# Designing a minibinder against a DjlA N-terminal domain protein

The binder covered a largely helical surface of the target, a co-chaperone DjlA N-terminal domain-containing protein from Hahellaceae, where hydrophobic side chains lay beside acidic patches. The starting design had 69 residues and met this surface with two helices.

Target sequence: MLTKFLDALCNGSTTDRSEQKHSLEVLTAAMLYQVARVDMAIDAAELARIRSFVDNTFSLAAGELEQCMDEAASLADNATSLYELTSELNKALDAADRYGIIENMWLVALADGQIDKYEEQVIRRSSELLYVPHGEFIRARHAAEAKSTASPTA

Starting binder sequence: DEDVDDDDNEFALRKLRRRIRLFKLMLALLLALFKNTGGDPDVARRLISLFSSIMSFYMSKLKKIKRRS

Predicted complex (target, then binder):
């Protein structure tokens, strides 16, 4: 696990395409796979729905669908979705955009009215992985709280 | 005597609700990635719909362990 991470670090610096890690279809399928896994088991009907969604949504060749689903299952089992998502976001976004993501995550968490400590841990971990400073993490929370109480219901 | 089954079912529902809340945060990250890498906005809408459908299915399945009627 650490060896593969270090290999990606070393090899990614030599070719442009080696940093093109996971396509949107693989990351999407991995996320759905994690959602469908209840009590460490995957319902065959749910897996078929995920497969159909990927096949219908992304124009994949026949061999590519099987490869996509296999890679997604492996990625979901290794619990790397948060790291993989934030890693791809870091390649696409600047600092101001990363702050906006953290504020939006606070808004999503506040939609239930109370923030669970597990939700706070996920937002904090995402903030660390997106290189959002602690002061900005706190400021984003306060901004989201102000929007949640002032705007949506009034 | 089905009191134990009722308590186990409620505990399972609470655990599922926590998982749904955590996955909503993960979905927010995925949707941000779609918006910033040229992903189709219609795919984002369909993804939200599928996520909600999977969660509703599991919630309904747990609630359908009937005690009344």
């Amino acid at each position: 696990m650490l060896t593969k991470f270090l290999d990606a670090l070393c090899n990614g610096s030599t070719t442009d395409r080696s940093e093109q890690k996971h396509s949107l279809e693989v990351l999407t399928a991995a996320m759905l796979y994690q959602v469908a896994r209840v009590d460490m088991a995957i319902d065959a009907a749910e897996l078929a729905r995920i497969r159909s969604f990927v096949d219908n949504t992304f124009s994949l060749a026949a061999g590519e669908l099987e490869q996509c689903m296999d890679e997604a299952a492996s990625l979901a089992d290794n619990a790397t979705s948060l790291y993989e998502l934030t890693s791809e976001l870091n390649k696409a976004l600047d600092a101001a955009d990363r702050y906006g993501i953290i504020e939006n995550m606070w808004l999503v968490a506040l939609a239930d009215g109370q923030i669970d400590k597990y939700e706070e841990q996920v937002i904090r971990r995402s903030s660390e992985l997106l290189y959002v400073p602690h002061g900005e993490f706190i400021r984003a929370r306060h901004a989201a709280e102000a929007k949640s109480t002032a705007s949506p219901t009034a | 005597d089905e009191d134990v089954d009722d308590d186990d079912n409620e505990f399972a529902l609470r655990k599922l609700r926590r998982r749904i809340r955590l996955f909503k945060l993960m979905l927010a990250l995925l949707l941000a990635l779609f918006k910033n890498t040229g992903g189709d906005p219609d795919v984002a809408r369909r993804l939200i719909s599928l996520f909600s459908s999977i969660m509703s299915f599991y919630m309904s399945k747990l609630k359908k362990i009937k005690r009344r009627s």

All structures and effects described here were computed, and none rests on a binding measurement. Each mutant was built from, and compared with, the best design so far, called the reference. Substitutions always refer to the binder.

## R19K + G39E + L50F

This mutant was predicted to strengthen binding and became the reference. In the first helix, Arg19 had hydrogen-bonded to the target backbone at Gln34 and Arg37. Lys19 bonded to the backbone of target Ala36 instead and formed salt bridges with Asp39 and Glu46. In the second helix, Phe50 kept the leucine's contacts with target Leu32 and Phe53 and also reached Arg49 and Ile50. Glu39, in the binder's loop, made no steady contact. Charge pairing and fuller packing may both have helped.

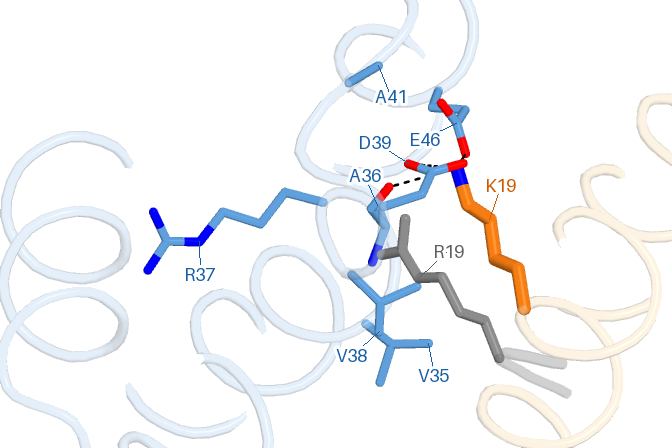
R19K near target Ala36, Asp39 and Glu46, with the old side chain gray, the new one orange and target residues blue. Each close-up shows one of several predicted models, with close polar atoms joined by dashes; only those that persist from model to model count as bonds in the text.

## L30K + R46Y

The pair was strongly disfavored by the calculation, which found no reliable binding arrangement. Binder Leu30 had rested against target Thr28, Leu32 and Leu85, and Arg46 against Thr57. Placing a charge in the greasy site around position 30 was a plausible cause.

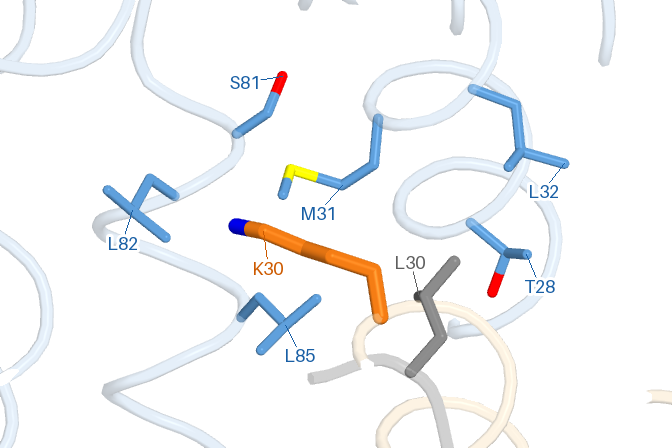
L30K, overlaid on the reference pose, near target Thr28, Leu32 and Leu85.

## L33Q + L47V

This mutant ranked far lower and could not be placed with confidence. Binder Leu33 had touched target Leu24 and Leu89, while Leu47 met Phe53. A polar glutamine and a shorter valine probably both suited these hydrophobic partners less well.

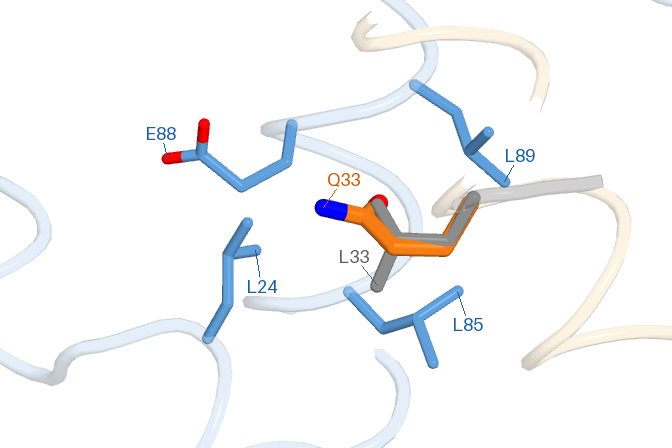
L33Q, overlaid on the reference pose, near target Leu24, Leu85 and Leu89.

## R21Q + L29V + A32D

These substitutions were predicted to weaken binding sharply, and the binder shifted. Gln21 lost the arginine's salt bridge to target Glu119. Val29 left target Leu85 and Met105 for Phe5, Leu89 and Ile101. Asp32 stayed against target Ile101, putting a likely unwelcome charge where alanine had been.

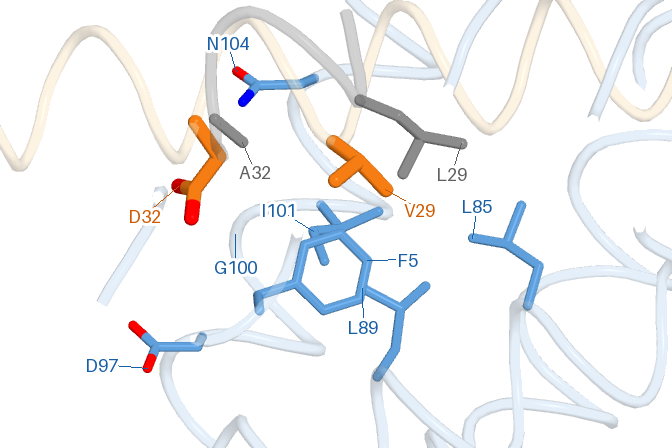
L29V and A32D near target Phe5, Leu85, Leu89 and Ile101.

## R18Q + F23M + F50L

The result was a much poorer predicted binder. Gln18 exchanged the arginine's contacts with target Leu2 and Tyr118 for Val38 and Asp116. Met23 kept target Val35 but lost Ala36, and Leu50 lost target Leu32 and Ile50. Giving up both aromatic rings may have left the interface underfilled.

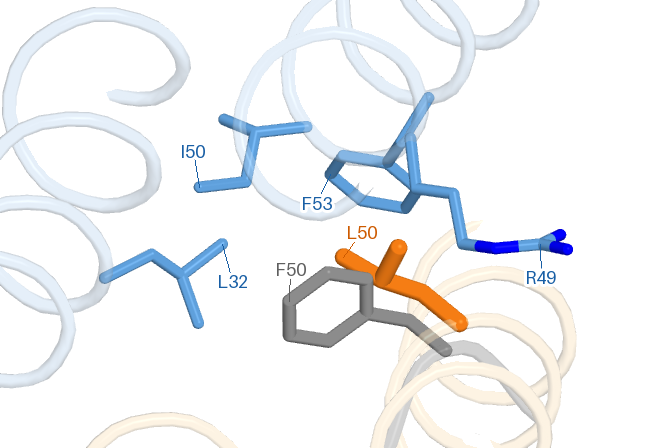
F50L near target Leu32, Arg49, Ile50 and Phe53.

## L30Y + F57H

Together these were predicted to diminish binding greatly. Tyr30 touched target Met31 but lost Leu32, and nearby binder residues Leu33 and Phe34 lost contacts too, suggesting that the ring fitted badly. Binder Phe57 had lain across target Asp43, Ala45, Glu46 and Arg49, whereas histidine reached only Arg49.

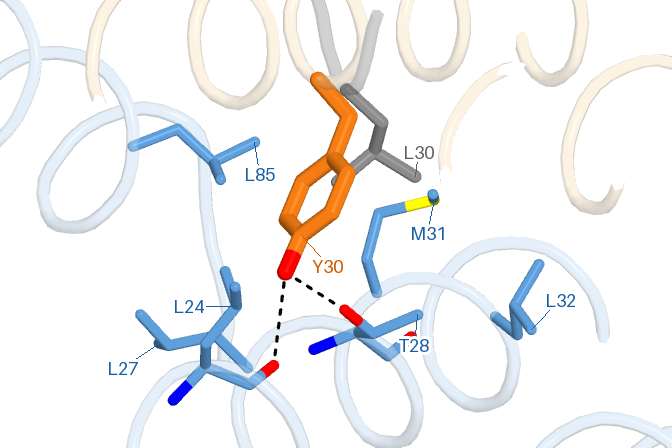
L30Y near target Thr28, Met31, Leu32 and Leu85.

## V43K + R46N

This pair was favored by the calculation and was carried forward in the new reference. Both replaced residues, in the second helix, had touched target Thr57. Lys43 extended to target Phe58, presumably through its long aliphatic stem. Asn46 hydrogen-bonded to target Thr57 and touched Phe53, so a short amide appeared to suit this spot. Binder Glu39 also gained contact with target Leu24.

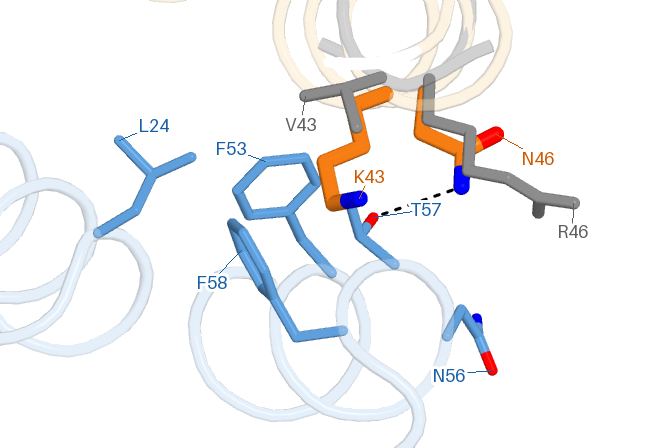
V43K and R46N near target Phe53, Thr57 and Phe58.

## L25A + T37R + A44V

This mutant ranked lower. Binder Leu25 had nestled among target Met105, Val108, Glu119, Val122 and Ile123, but alanine only grazed Met105 and Val122. Arg37 gave a previously unengaged loop position a contact with target Leu24 and a salt bridge to Glu88, while position 44 still made no steady contact. The lost packing probably outweighed the new ion pair.

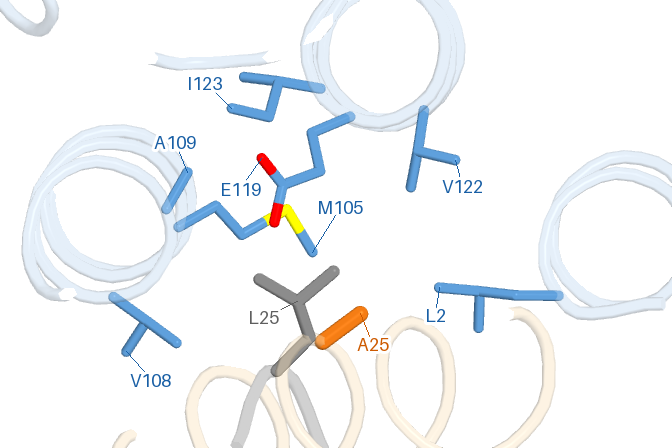
L25A near target Met105, Val108, Val122 and Ile123.

## L30F + K43E + L47M

The combination was predicted to weaken binding severely and gave no dependable pose. Binder Leu30 had been surrounded by target Thr28, Met31, Leu32 and Leu85, perhaps too closely for a ring. The mutant also reversed the charge beside target Thr57 and Phe58 and altered the leucine facing Phe53, so the cause remained open.

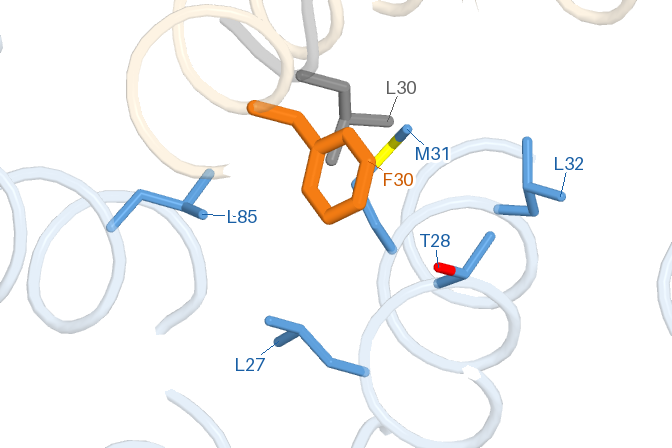
L30F near target Thr28, Met31, Leu32 and Leu85.

## F34L + L47R

The calculation heavily disfavored this mutant and left its position uncertain. Binder Phe34 had spanned target Leu24, Thr28, Phe53 and Phe58, and Leu47 also leaned on Phe53. Shrinking one and charging the other likely disrupted the same aromatic patch.

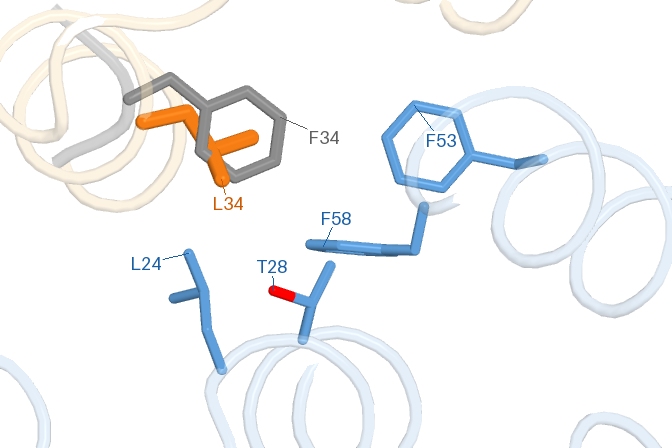
F34L near target Leu24, Thr28, Phe53 and Phe58.

## F11R + A32T + K61R

This was a poorer predicted binder. Position 11 had no steady contact before or after, and Arg61 kept the lysine's salt bridge to target Asp43. Thr32 stayed on target Ile101 and added a hydrogen bond to Asn104, but binder Leu25 lost target Glu119, Val122 and Ile123. The branched threonine may have nudged the helix away.

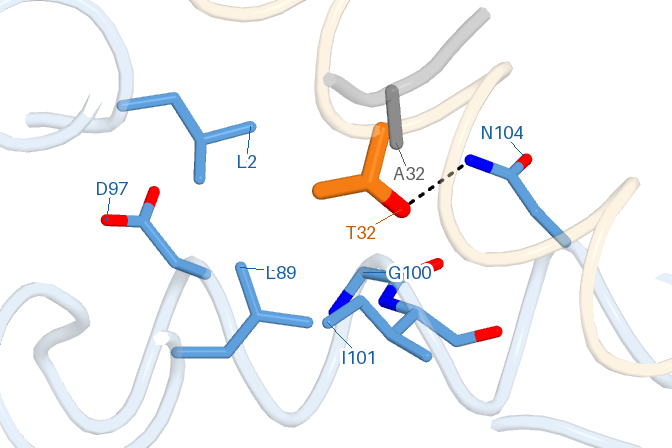
A32T near target Ile101 and Asn104.

## K19A + K43T

Replacing these lysines was predicted to diminish binding markedly, and no trustworthy pose emerged. Alanine could not supply Lys19's salt bridges to target Asp39 and Glu46 or its hydrogen bond to Ala36. Threonine was probably too short to follow Lys43 to target Phe58.

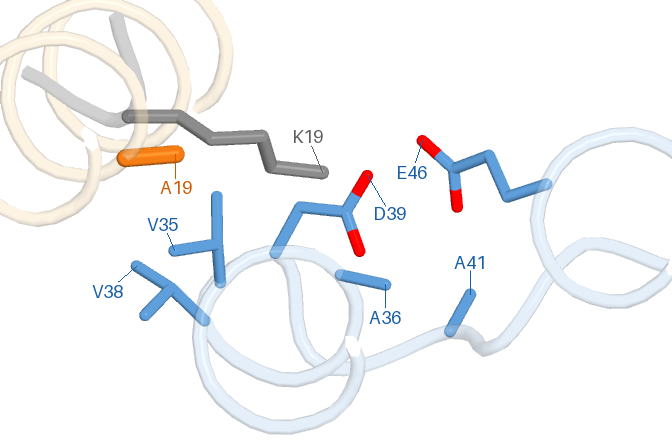
K19A near target Ala36, Asp39 and Glu46.

## L25A + T37R + K61R

The mutant ranked below the reference. Ala25 merely brushed target Met105, while Arg37 again paired with Glu88 and Arg61 with Asp43. Emptying the leucine's site again seemed the likeliest cost, although T37R accompanied L25A both times.

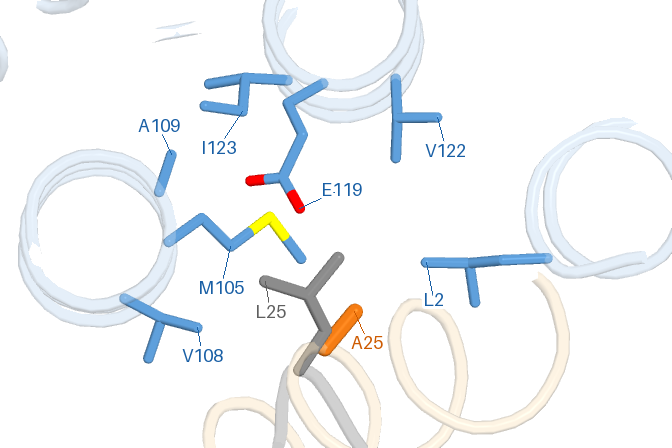
L25A near target Met105, Val108, Glu119 and Ile123.

## L22M + L29V + F57Y

This set was predicted to weaken binding. Position 22 moved from target Phe5 to Leu82, and Val29 traded target Leu85 and Met105 for Leu89. Tyr57 hydrogen-bonded to target Asp43 but lost Glu46. Binder Lys19 and Lys24 also lost their respective salt bridges to target Asp39 and Asp112. The new interactions apparently did not compensate.

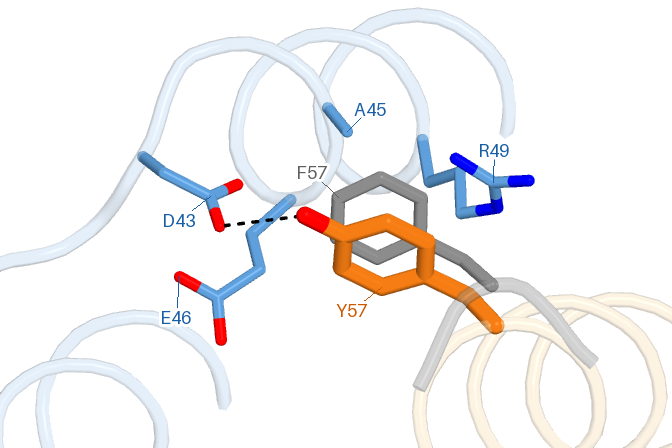
F57Y near target Asp43, Ala45, Glu46 and Arg49.

## L33S + F50Q + S53W

This mutant ranked much lower, and its pose moved. None of the new side chains made steady contact. Lost were binder Leu33's contacts with target Leu24, Leu85 and Leu89, Phe50's site around target Leu32 and Phe53, and Ser53's hydrogen bond to target Arg49. Making both hydrophobic anchors polar probably helped dislodge the binder.

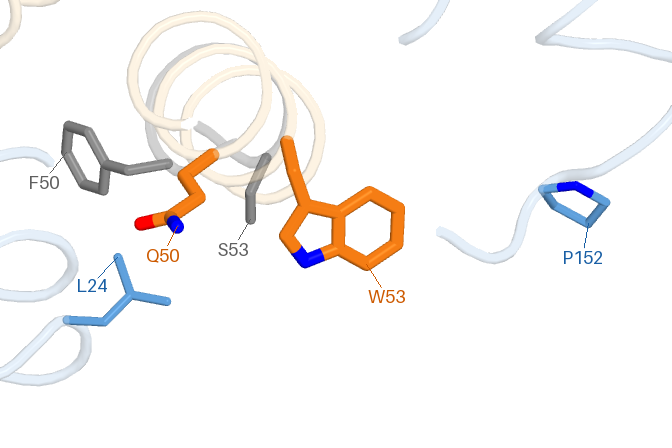
F50Q and S53W, with the reference binder overlaid on the new pose, shown with target Leu24 and Pro152.

## R21A + N46A + F57M

These substitutions were disfavored by the calculation. Ala21 still touched target Glu119 but had no salt bridge, and Ala46 kept target Phe53 but lost the hydrogen bond to Thr57. Met57 retained only target Glu46 and Arg49. The missing polar interactions offered a plausible explanation.

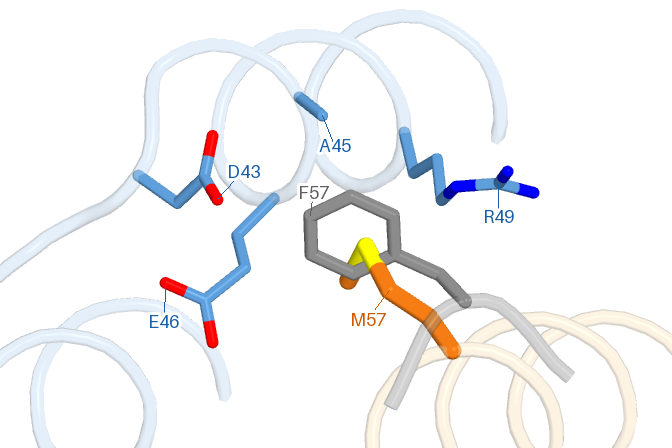
F57M near target Asp43, Ala45, Glu46 and Arg49.

## L29Y + L30M + I54F

This was a far poorer predicted binder. Tyr29 left target Leu85 and Met105 for Met31, Thr86 and Ile101, and hydrogen-bonded to Asn90. Met30 lost target Leu32 and Leu85, while Phe54 kept target Arg49 and added Glu46. Binder Leu33 and Phe34 also shed contacts, suggesting disturbed packing along the first helix.

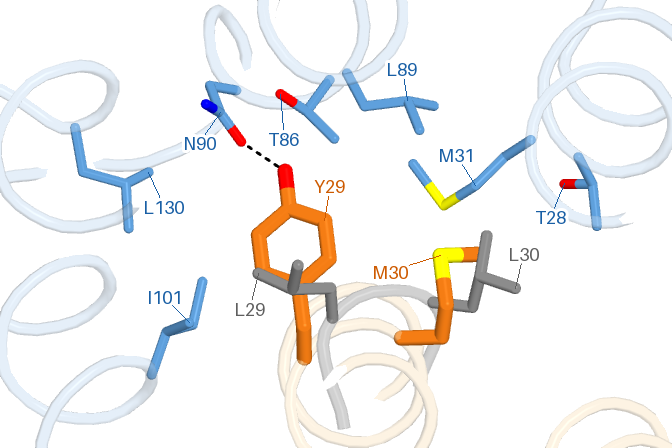
L29Y and L30M near target Thr28, Met31, Asn90 and Ile101.

## F57M + K61R

Predicted binding was essentially unchanged, and the reference was kept. Met57 covered target Ala45, Glu46 and Arg49, losing only Asp43, with which Arg61 preserved the salt bridge. This tolerance suggested that the earlier losses involving F57M or K61R came mainly from the accompanying substitutions.

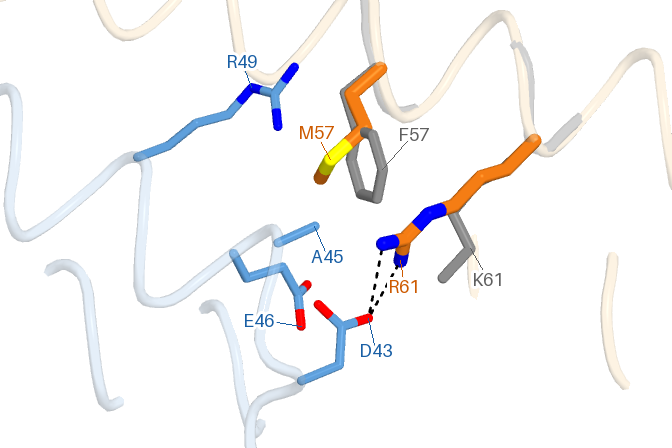
F57M and K61R near target Asp43, Ala45, Glu46 and Arg49.

## What the target wants from a binder

The best design carried R19K + G39E + V43K + R46N + L50F. It ranked higher than the start and had a confidently predicted interface.

Final binder sequence: DEDVDDDDNEFALRKLRRKIRLFKLMLALLLALFKNTGEDPDKARNLISFFSSIMSFYMSKLKKIKRRS

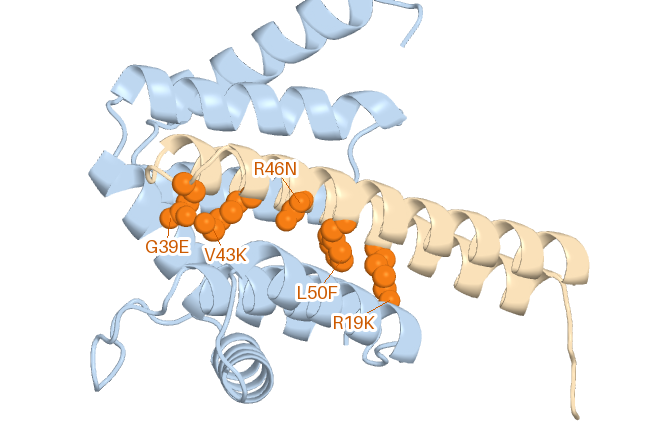
The final complex, with the target pale blue, the binder pale orange and side chains that differ from the start as orange spheres.

Because substitutions came in groups, the preference at any one position was an inference. The predictions favored a hydrophobic core of binder leucines: Leu25 against target Met105, Val108 and Ile123; Leu29, Leu30 and Leu33 around target Leu85; and Leu47 against target Phe53. They also favored the rings of binder Phe34 and Phe50 beside target Phe53, and a small Ala32 against target Ile101.

Around that core, the calculation favored binder Lys19 facing target Asp39 and Glu46, Arg21 facing target Glu119, and Lys43 with Asn46 near target Thr57. Methionine at binder position 57 and arginine at 61 were tolerated together.

The changes to avoid, by these predictions, were charged or polar residues in the core, smaller side chains at its anchors, and aromatic rings at binder positions 29 and 30. Mutants that gained a hydrogen bond or salt bridge while giving up core packing consistently ranked lower.